How do you get a grip on a site built around an exposed tryptophan? Its ring is large and mostly oily, and around it lie prolines, stretches of backbone and a few charges. A binder has to cover the oily parts without stranding the polar ones. The protein posing this problem is bacterial thioredoxin, and our binder is a nanobody. Every structure and binding effect here is computed; none has been measured at the bench.

Here is the target: MVITCPSCQAKNAVEAGKLDKEPVCGKCQAKLPMPDAPVELGDSDFDKIVKESKLPVLVDFWAPWCGPCRMMSPILENMAKKYAGKLLVAKLNTDDNPQTPASFGIRGIPTMILFRGGQEASRQVGAVPEAMLEKMVGVA

And here is the starting nanobody: EVQLVESGGGLVQAGGSLRLFCAASGFTYEVLIDAWLRQAPGKRREWVALISSDGTTEYADSVKDRFTISRDNAKNTVSLQMNSLKPEDTAIYFCARNDLSYRVLWGQGTQVTVSS

The predicted pose of the binder on its target:
């Protein structure tokens, strides 16, 4: 597959079988965004992924027991596939990762936050239709 | 603001039973989900039982057939009946609520200790 480096815009050929090898951009050594599915984030890697991404990052703060969160899961999976290469979709389980939600003052779930250039650009609290989330992100 | 308060924790022998209660006080939005979670020493917090607004229940595999979640709307309480307790069930148990405004409310937790 061909992946555009989010840091320097160089195009990189990445073999699907080497995704677990942490491929980096051949020009600038930045870690490449990989998926057409939501990426799992935690307190330990949130800042790095969000700050290194040149693409907008849509992060879903959720919990497995939360009903509205479960409703958003197929929407986020579809958006990750539909906008692969244009939007990085990620999920952070708040039961397992309490520090990041606290740092953003998150009191309710689901909360989806859009990051651009490592900075919060907008947020949506609560479950919404895909079209509203696409409008927030600016991909539709 | 709604407060959730757990009770019913304590020390119990393996094979025994306990019933936990979660009482909600103060103004309450309509509930979407009530849940029980637990945190064992050195482990991350995990959900073990949940009950939806329509009464549908779900259980983690580790507690299925041993734990029963129920809700009493008249008393504004949620309970967790824990049977056939094992030492690995030792944890702080939390009740949590996800309400119609999407807020997540937590109790302070109650200790359950299962001795062999």
């Amino acid at each position: 597959m061909v992946i555009t480096c989010p840091s320097c815009q160089a195009k990189n050929a990445v073999e699907a079988g080497k995704l677990d090898k942490e491929p980096v951009c051949g020009k600038c050594q930045a870690k490449l965004p990989m998926p057409d599915a939501p990426v799992e984030l935690g307190d330990s890697d949130f800042d790095k992924i969000v700050k290194e991404s040149k693409l907008p990052v849509l992060v879903d703060f959720w919990a497995p027991w939360c009903g509205p969160c479960r409703m958003m899961s197929p929407i986020l999976e579809n958006m990750a596939k539909k906008y692969a290469g244009k939007l990085l979709v990620a999920k952070l389980n708040t039961d397992d990762n309490p520090q990041t939600p606290a740092s953003f003052g998150i009191r309710g779930i689901p909360t989806m936050i859009l990051f651009r250039g490592g900075q919060e650009a907008s947020r949506q609290v609560g479950a919404v239709p895909e079209a509203m989330l696409e409008k927030m992100v600016g991909v539709a | 603001e709604v407060q959730l308060v757990e009770s019913g924790g304590g020390l119990v022998q393996a094979g025994g039973s306990l019933r936990l209660f979660c009482a909600a006080s103060g103004f309450t939005y309509e509930v979407l989900i009530d849940a029980w979670l637990r945190q064992a020493p050195g482990k991350r917090r995990e959900w073990v039982a949940l009950i939806s607004s329509d009464g549908t229940t779900e259980y983690a595999d580790s507690v299925k057939d041993r734990f029963t979640i129920s809700r009493d709307n008249a008393k504004n309480t949620v309970s967790l009946q824990m049977n056939s307790l094992k030492p690995e069930d030792t944890a702080i148990y939390f009740c949590a609520r996800n309400d119609l405004s999407y807020r997540v409310l937590w109790g302070q937790g109650t200790q359950v200790t299962v001795s062999s």

We number residues straight along each chain, without an antibody scheme. The tryptophan is the target's W65, and the binder surrounds it with I33, A35, L37, W47, L50, A96, N98, V104 and W106. Nearby, binder E58 forms a salt bridge with target R70. All swaps are in the binder, and each mutant is built on and compared with the baseline, our best design so far.

After I33E, the binder is predicted to hold the target about as tightly as the baseline does. This CDR1 isoleucine rests on target W65. Glutamate keeps that contact, reaches C66 and hydrogen-bonds to the backbone of G67, while binder L37 gains target D95 and binder W106 loses W65. Perhaps the new bond only repays the cost of pulling a charge from water. We keep isoleucine.

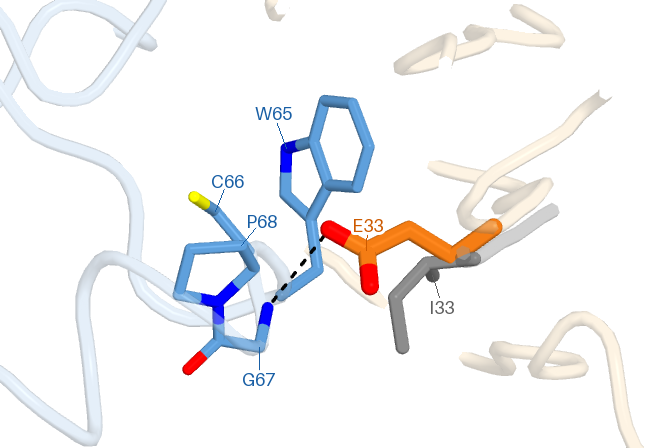
I33E beside target W65, C66, G67 and P68, with the old side chain gray, the new one orange and target residues blue. Only one of the repeated predictions is pictured each time, with dashes for its possible hydrogen bonds; a bond that most other predictions lack is treated as absent in the text.

S53A/Y102G in the binder: likely a far poorer binder than the baseline. S53, in CDR2, has no steady contact, but Y102, in CDR3, lies against target P68 and G126 and makes a backbone hydrogen bond with I109. The mutant has no reliable placement on the target. Losing the ring and loosening the loop is a plausible cause, though the two swaps aren't separated.

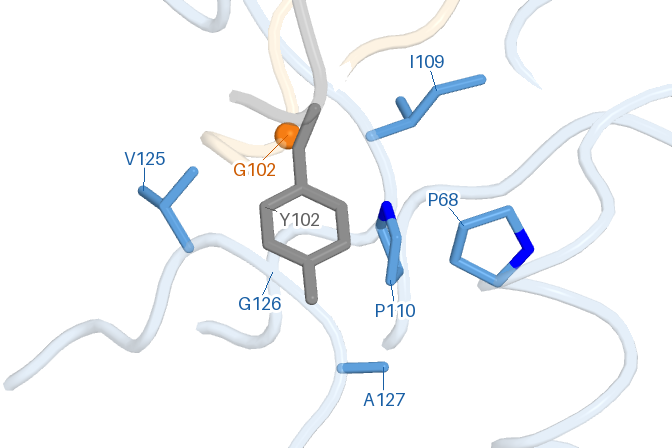
Y102G with target P68, I109, P110, V125, G126 and A127.

If we introduce R103T/V104A, the prediction is much looser binding. In CDR3, R103 only grazes target R107 and G108, while V104 sits against W65 and I109. No convincing complex emerges. Alanine may leave a gap between those two oily side chains, but losing the arginine could matter too.

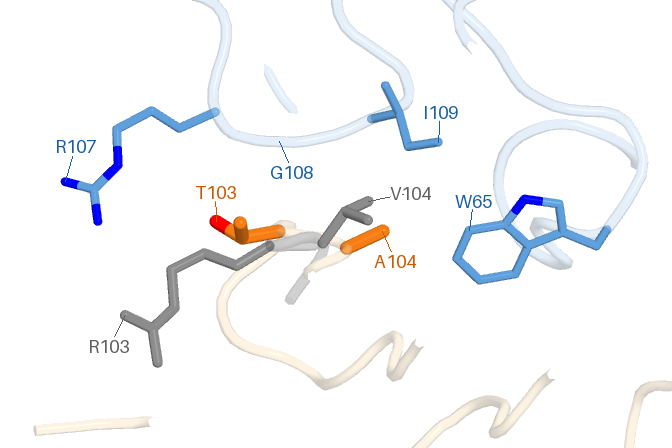
R103T/V104A, laid onto the baseline pose, with target W65, R107, G108 and I109.

For the I33L/V104F mutant, we'd expect binding to be far weaker than the baseline's. Both original residues touch target W65, and both replacements are still hydrophobic, yet the docking becomes uncertain. Shape may be the trouble: each swap removes a branch next to the backbone, and phenylalanine needs much more room.

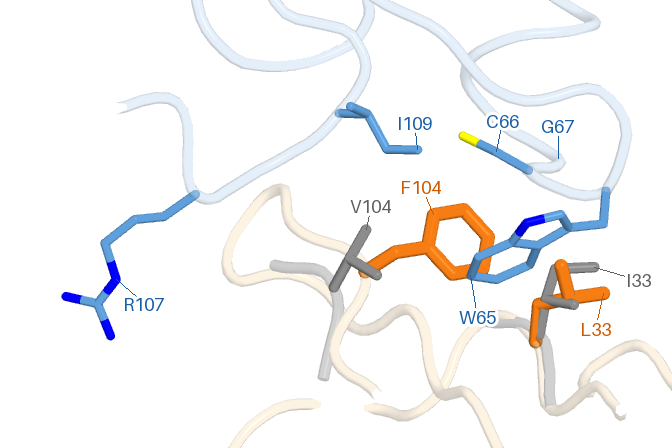
I33L/V104F, laid onto the baseline pose, with target W65, C66, G67, R107 and I109.

The L32E/I33W mutant is predicted to leave this binder much less able to bind. In CDR1, L32 covers target P68 and I33 meets W65; afterwards there is no dependable pose to inspect. A charge against proline could be costly, and so could a bulky ring in isoleucine's place.

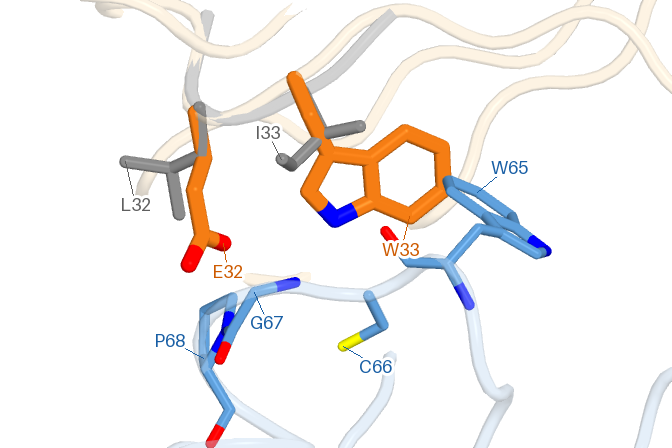
L32E/I33W, laid onto the baseline pose, with target W65, C66, G67 and P68.

With I33T/S53G, the binder's predicted hold tightens. Threonine, smaller and more polar but still branched, stays on target W65, and position 53 remains out of steady contact. Binder Y102 gains packing against target I109, while binder W106 leaves W65. The loops may be settling differently, though we can't credit either swap alone. This becomes our baseline.

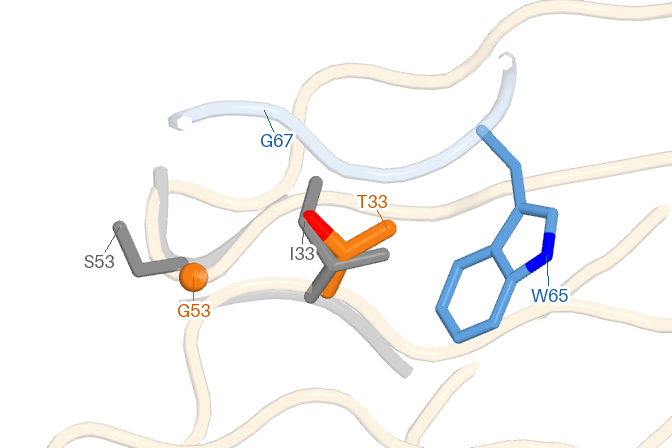
I33T/S53G with target W65 and G67.

After A96L, the modelled grip is far looser than the baseline's. This alanine, at the base of CDR3, touches target W65, and with leucine the binder finds no clear seat. The likely reading is that a methyl group fits here and three more carbons crowd the ring.

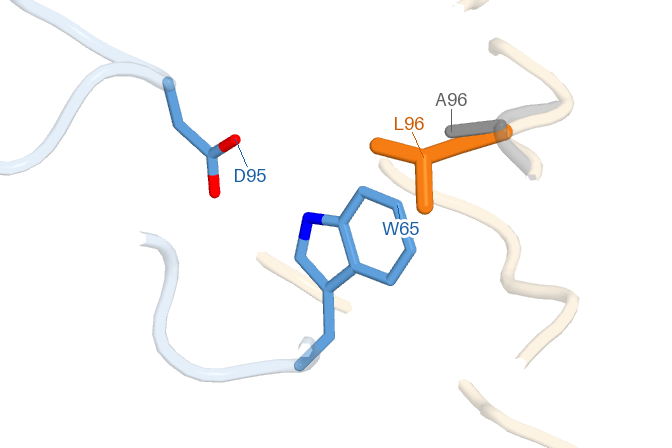
A96L, laid onto the baseline pose, with target W65 and D95.

A35W/N98L in the binder: predicted to be much poorer than the baseline. A35 in CDR1 and N98 in CDR3 both line the pocket for target W65, and the mutant yields no trustworthy arrangement. One swap adds a lot of bulk and the other removes a polar group; this pair alone can't tell us which matters.

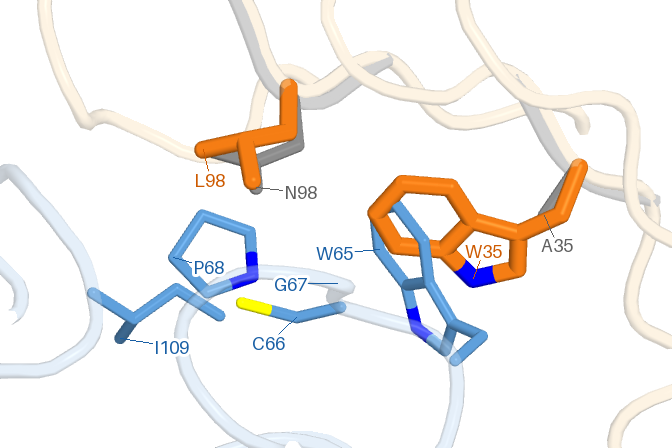
A35W/N98L, laid onto the baseline pose, with target W65, C66, G67, P68 and I109.

If we introduce T33H/A96S, we should see looser binding, by the prediction. Both original residues touch target W65. Neither replacement keeps a steady contact, and the binder adopts a different pose. An imidazole at the pocket's edge or a hydroxyl within it might disturb the fit.

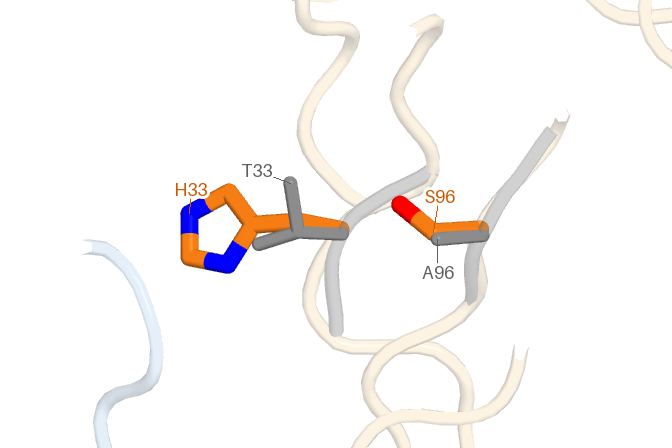
T33H/A96S, with the old binder laid onto the new pose and no target residue close enough to draw.

For N98L alone, we'd expect binding to be stronger than the baseline's. Asparagine touches only target W65; leucine touches W65, C66 and P68. It is similar in size but has no amide to strip of water, which probably suits this nonpolar patch. Binder Y102 also gains target P110, and binder V104 makes a backbone hydrogen bond with R107, though binder W106 loses D95. We carry N98L forward, and can now infer that A35W spoiled the earlier pair.

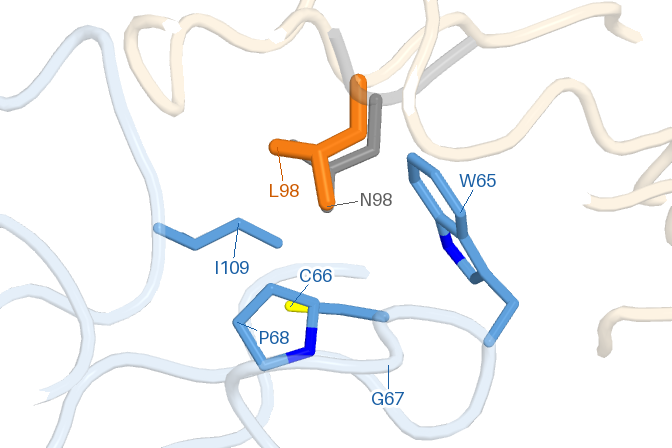
N98L with target W65, C66, G67, P68 and I109.

The Y102V/R103S mutant is expected to be far less able to bind. By now Y102 spans target P68, I109, P110 and G126, while R103 still just brushes R107 and G108. The mutant's position is unresolved. Valine probably can't cover what the ring does, although again the arginine goes with it.

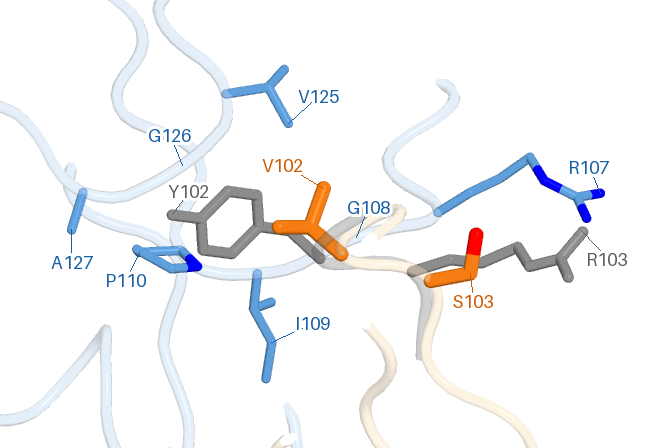
Y102V/R103S with target R107, G108, I109, P110, V125, G126 and A127.

With R103D, the predicted hold loosens sharply. You might think an acid would be welcome near target R107, but aspartate, like arginine, only skims R107 and G108. The contacts don't explain this loss. It does warn us that R103 may have contributed to both earlier pairs that replaced it.

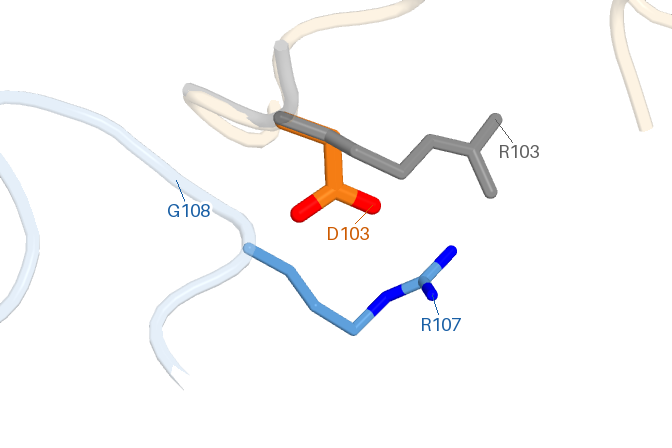
R103D with target R107 and G108.

After S101N, the binder is computed to hold on about as tightly as the baseline. Neither small polar side chain makes steady contact from this CDR3 position, so there seems little to gain or lose. Serine stays.

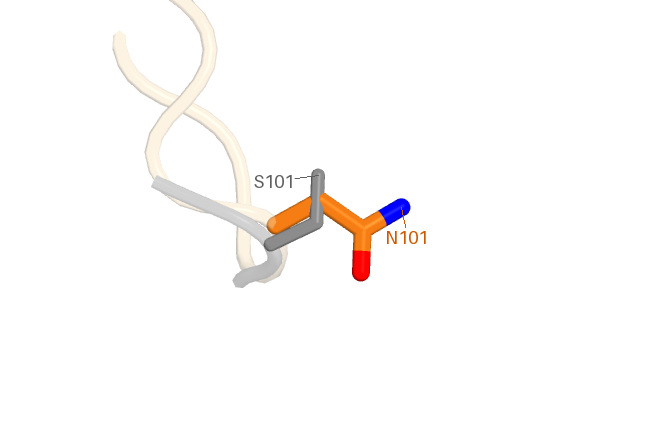
S101N, with no target residue close enough to draw.

Y29F/T33I in the binder: likely on par with the baseline. Position 29, in CDR1, has no steady contact either way. Isoleucine at 33 adds target C66 to W65, and binder W106 replaces L37 against target D95. The baseline stands, and we have a hint that threonine alone may not explain the earlier gain.

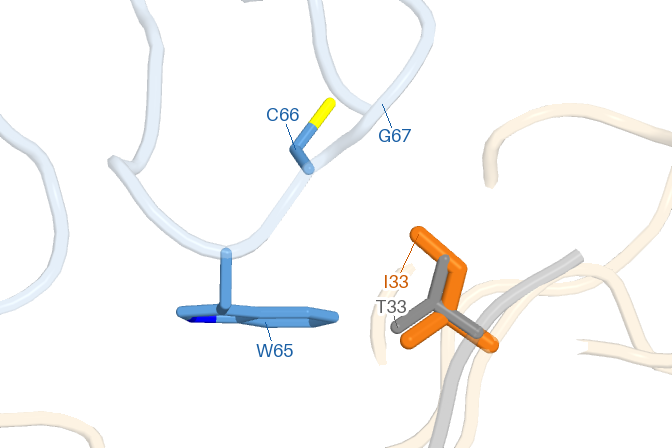
T33I with target W65, C66 and G67.

If we introduce T33D/L100V, the prediction is tighter binding. Aspartate keeps the contact with target W65 and adds a hydrogen bond to the G67 backbone, while position 100, in CDR3, makes no steady contact before or after. Glutamate made that bond without benefit in an earlier background. The shorter aspartate may hold it with less lost flexibility, but valine could also help by shaping its loop. We keep both swaps.

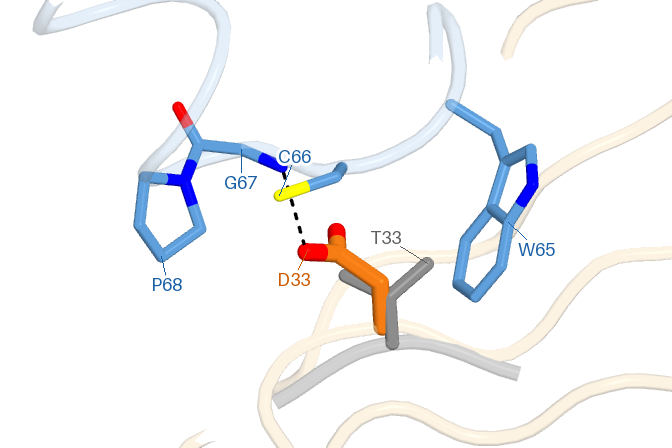
T33D with target W65, C66, G67 and P68.

That gives us our best design, I33D/S53G/N98L/L100V relative to the start, with a confidently modelled interface and far better predicted binding.

Its sequence is: EVQLVESGGGLVQAGGSLRLFCAASGFTYEVLDDAWLRQAPGKRREWVALISGDGTTEYADSVKDRFTISRDNAKNTVSLQMNSLKPEDTAIYFCARLDVSYRVLWGQGTQVTVSS

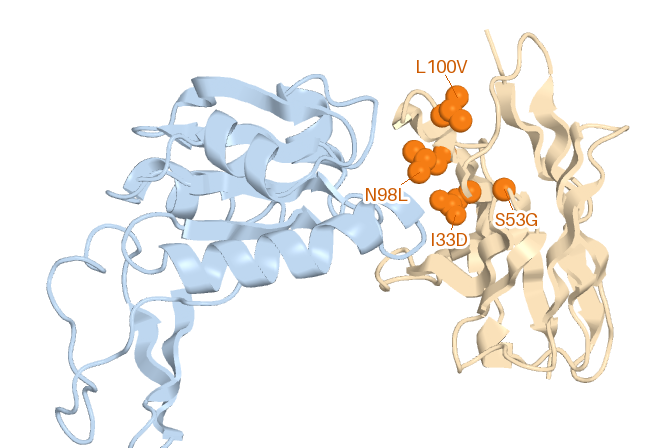
The final complex, target pale blue and binder pale orange, with side chains that differ from the start as orange spheres.

So what does this target want? The predictions favor a snug pocket for its W65: small alanines at binder positions 35 and 96, walls of L37, W47, L50 and V104, and a leucine at 98 that extends to target C66 and P68. At the rim, position 33 accepts several side chains, with the best design using aspartate to reach the target's G67 backbone.

Beyond the pocket, they favor keeping binder L32 on target P68, the ring of Y102 across the proline-rich surface, and the CDR3 backbone bonds to target I109 and R107. Binder E58 and R44 pair with target R70 and D96, though no swap tests those salt bridges. And they advise against adding bulk inside the pocket, shrinking Y102, or replacing R103 just because it sits near a like charge.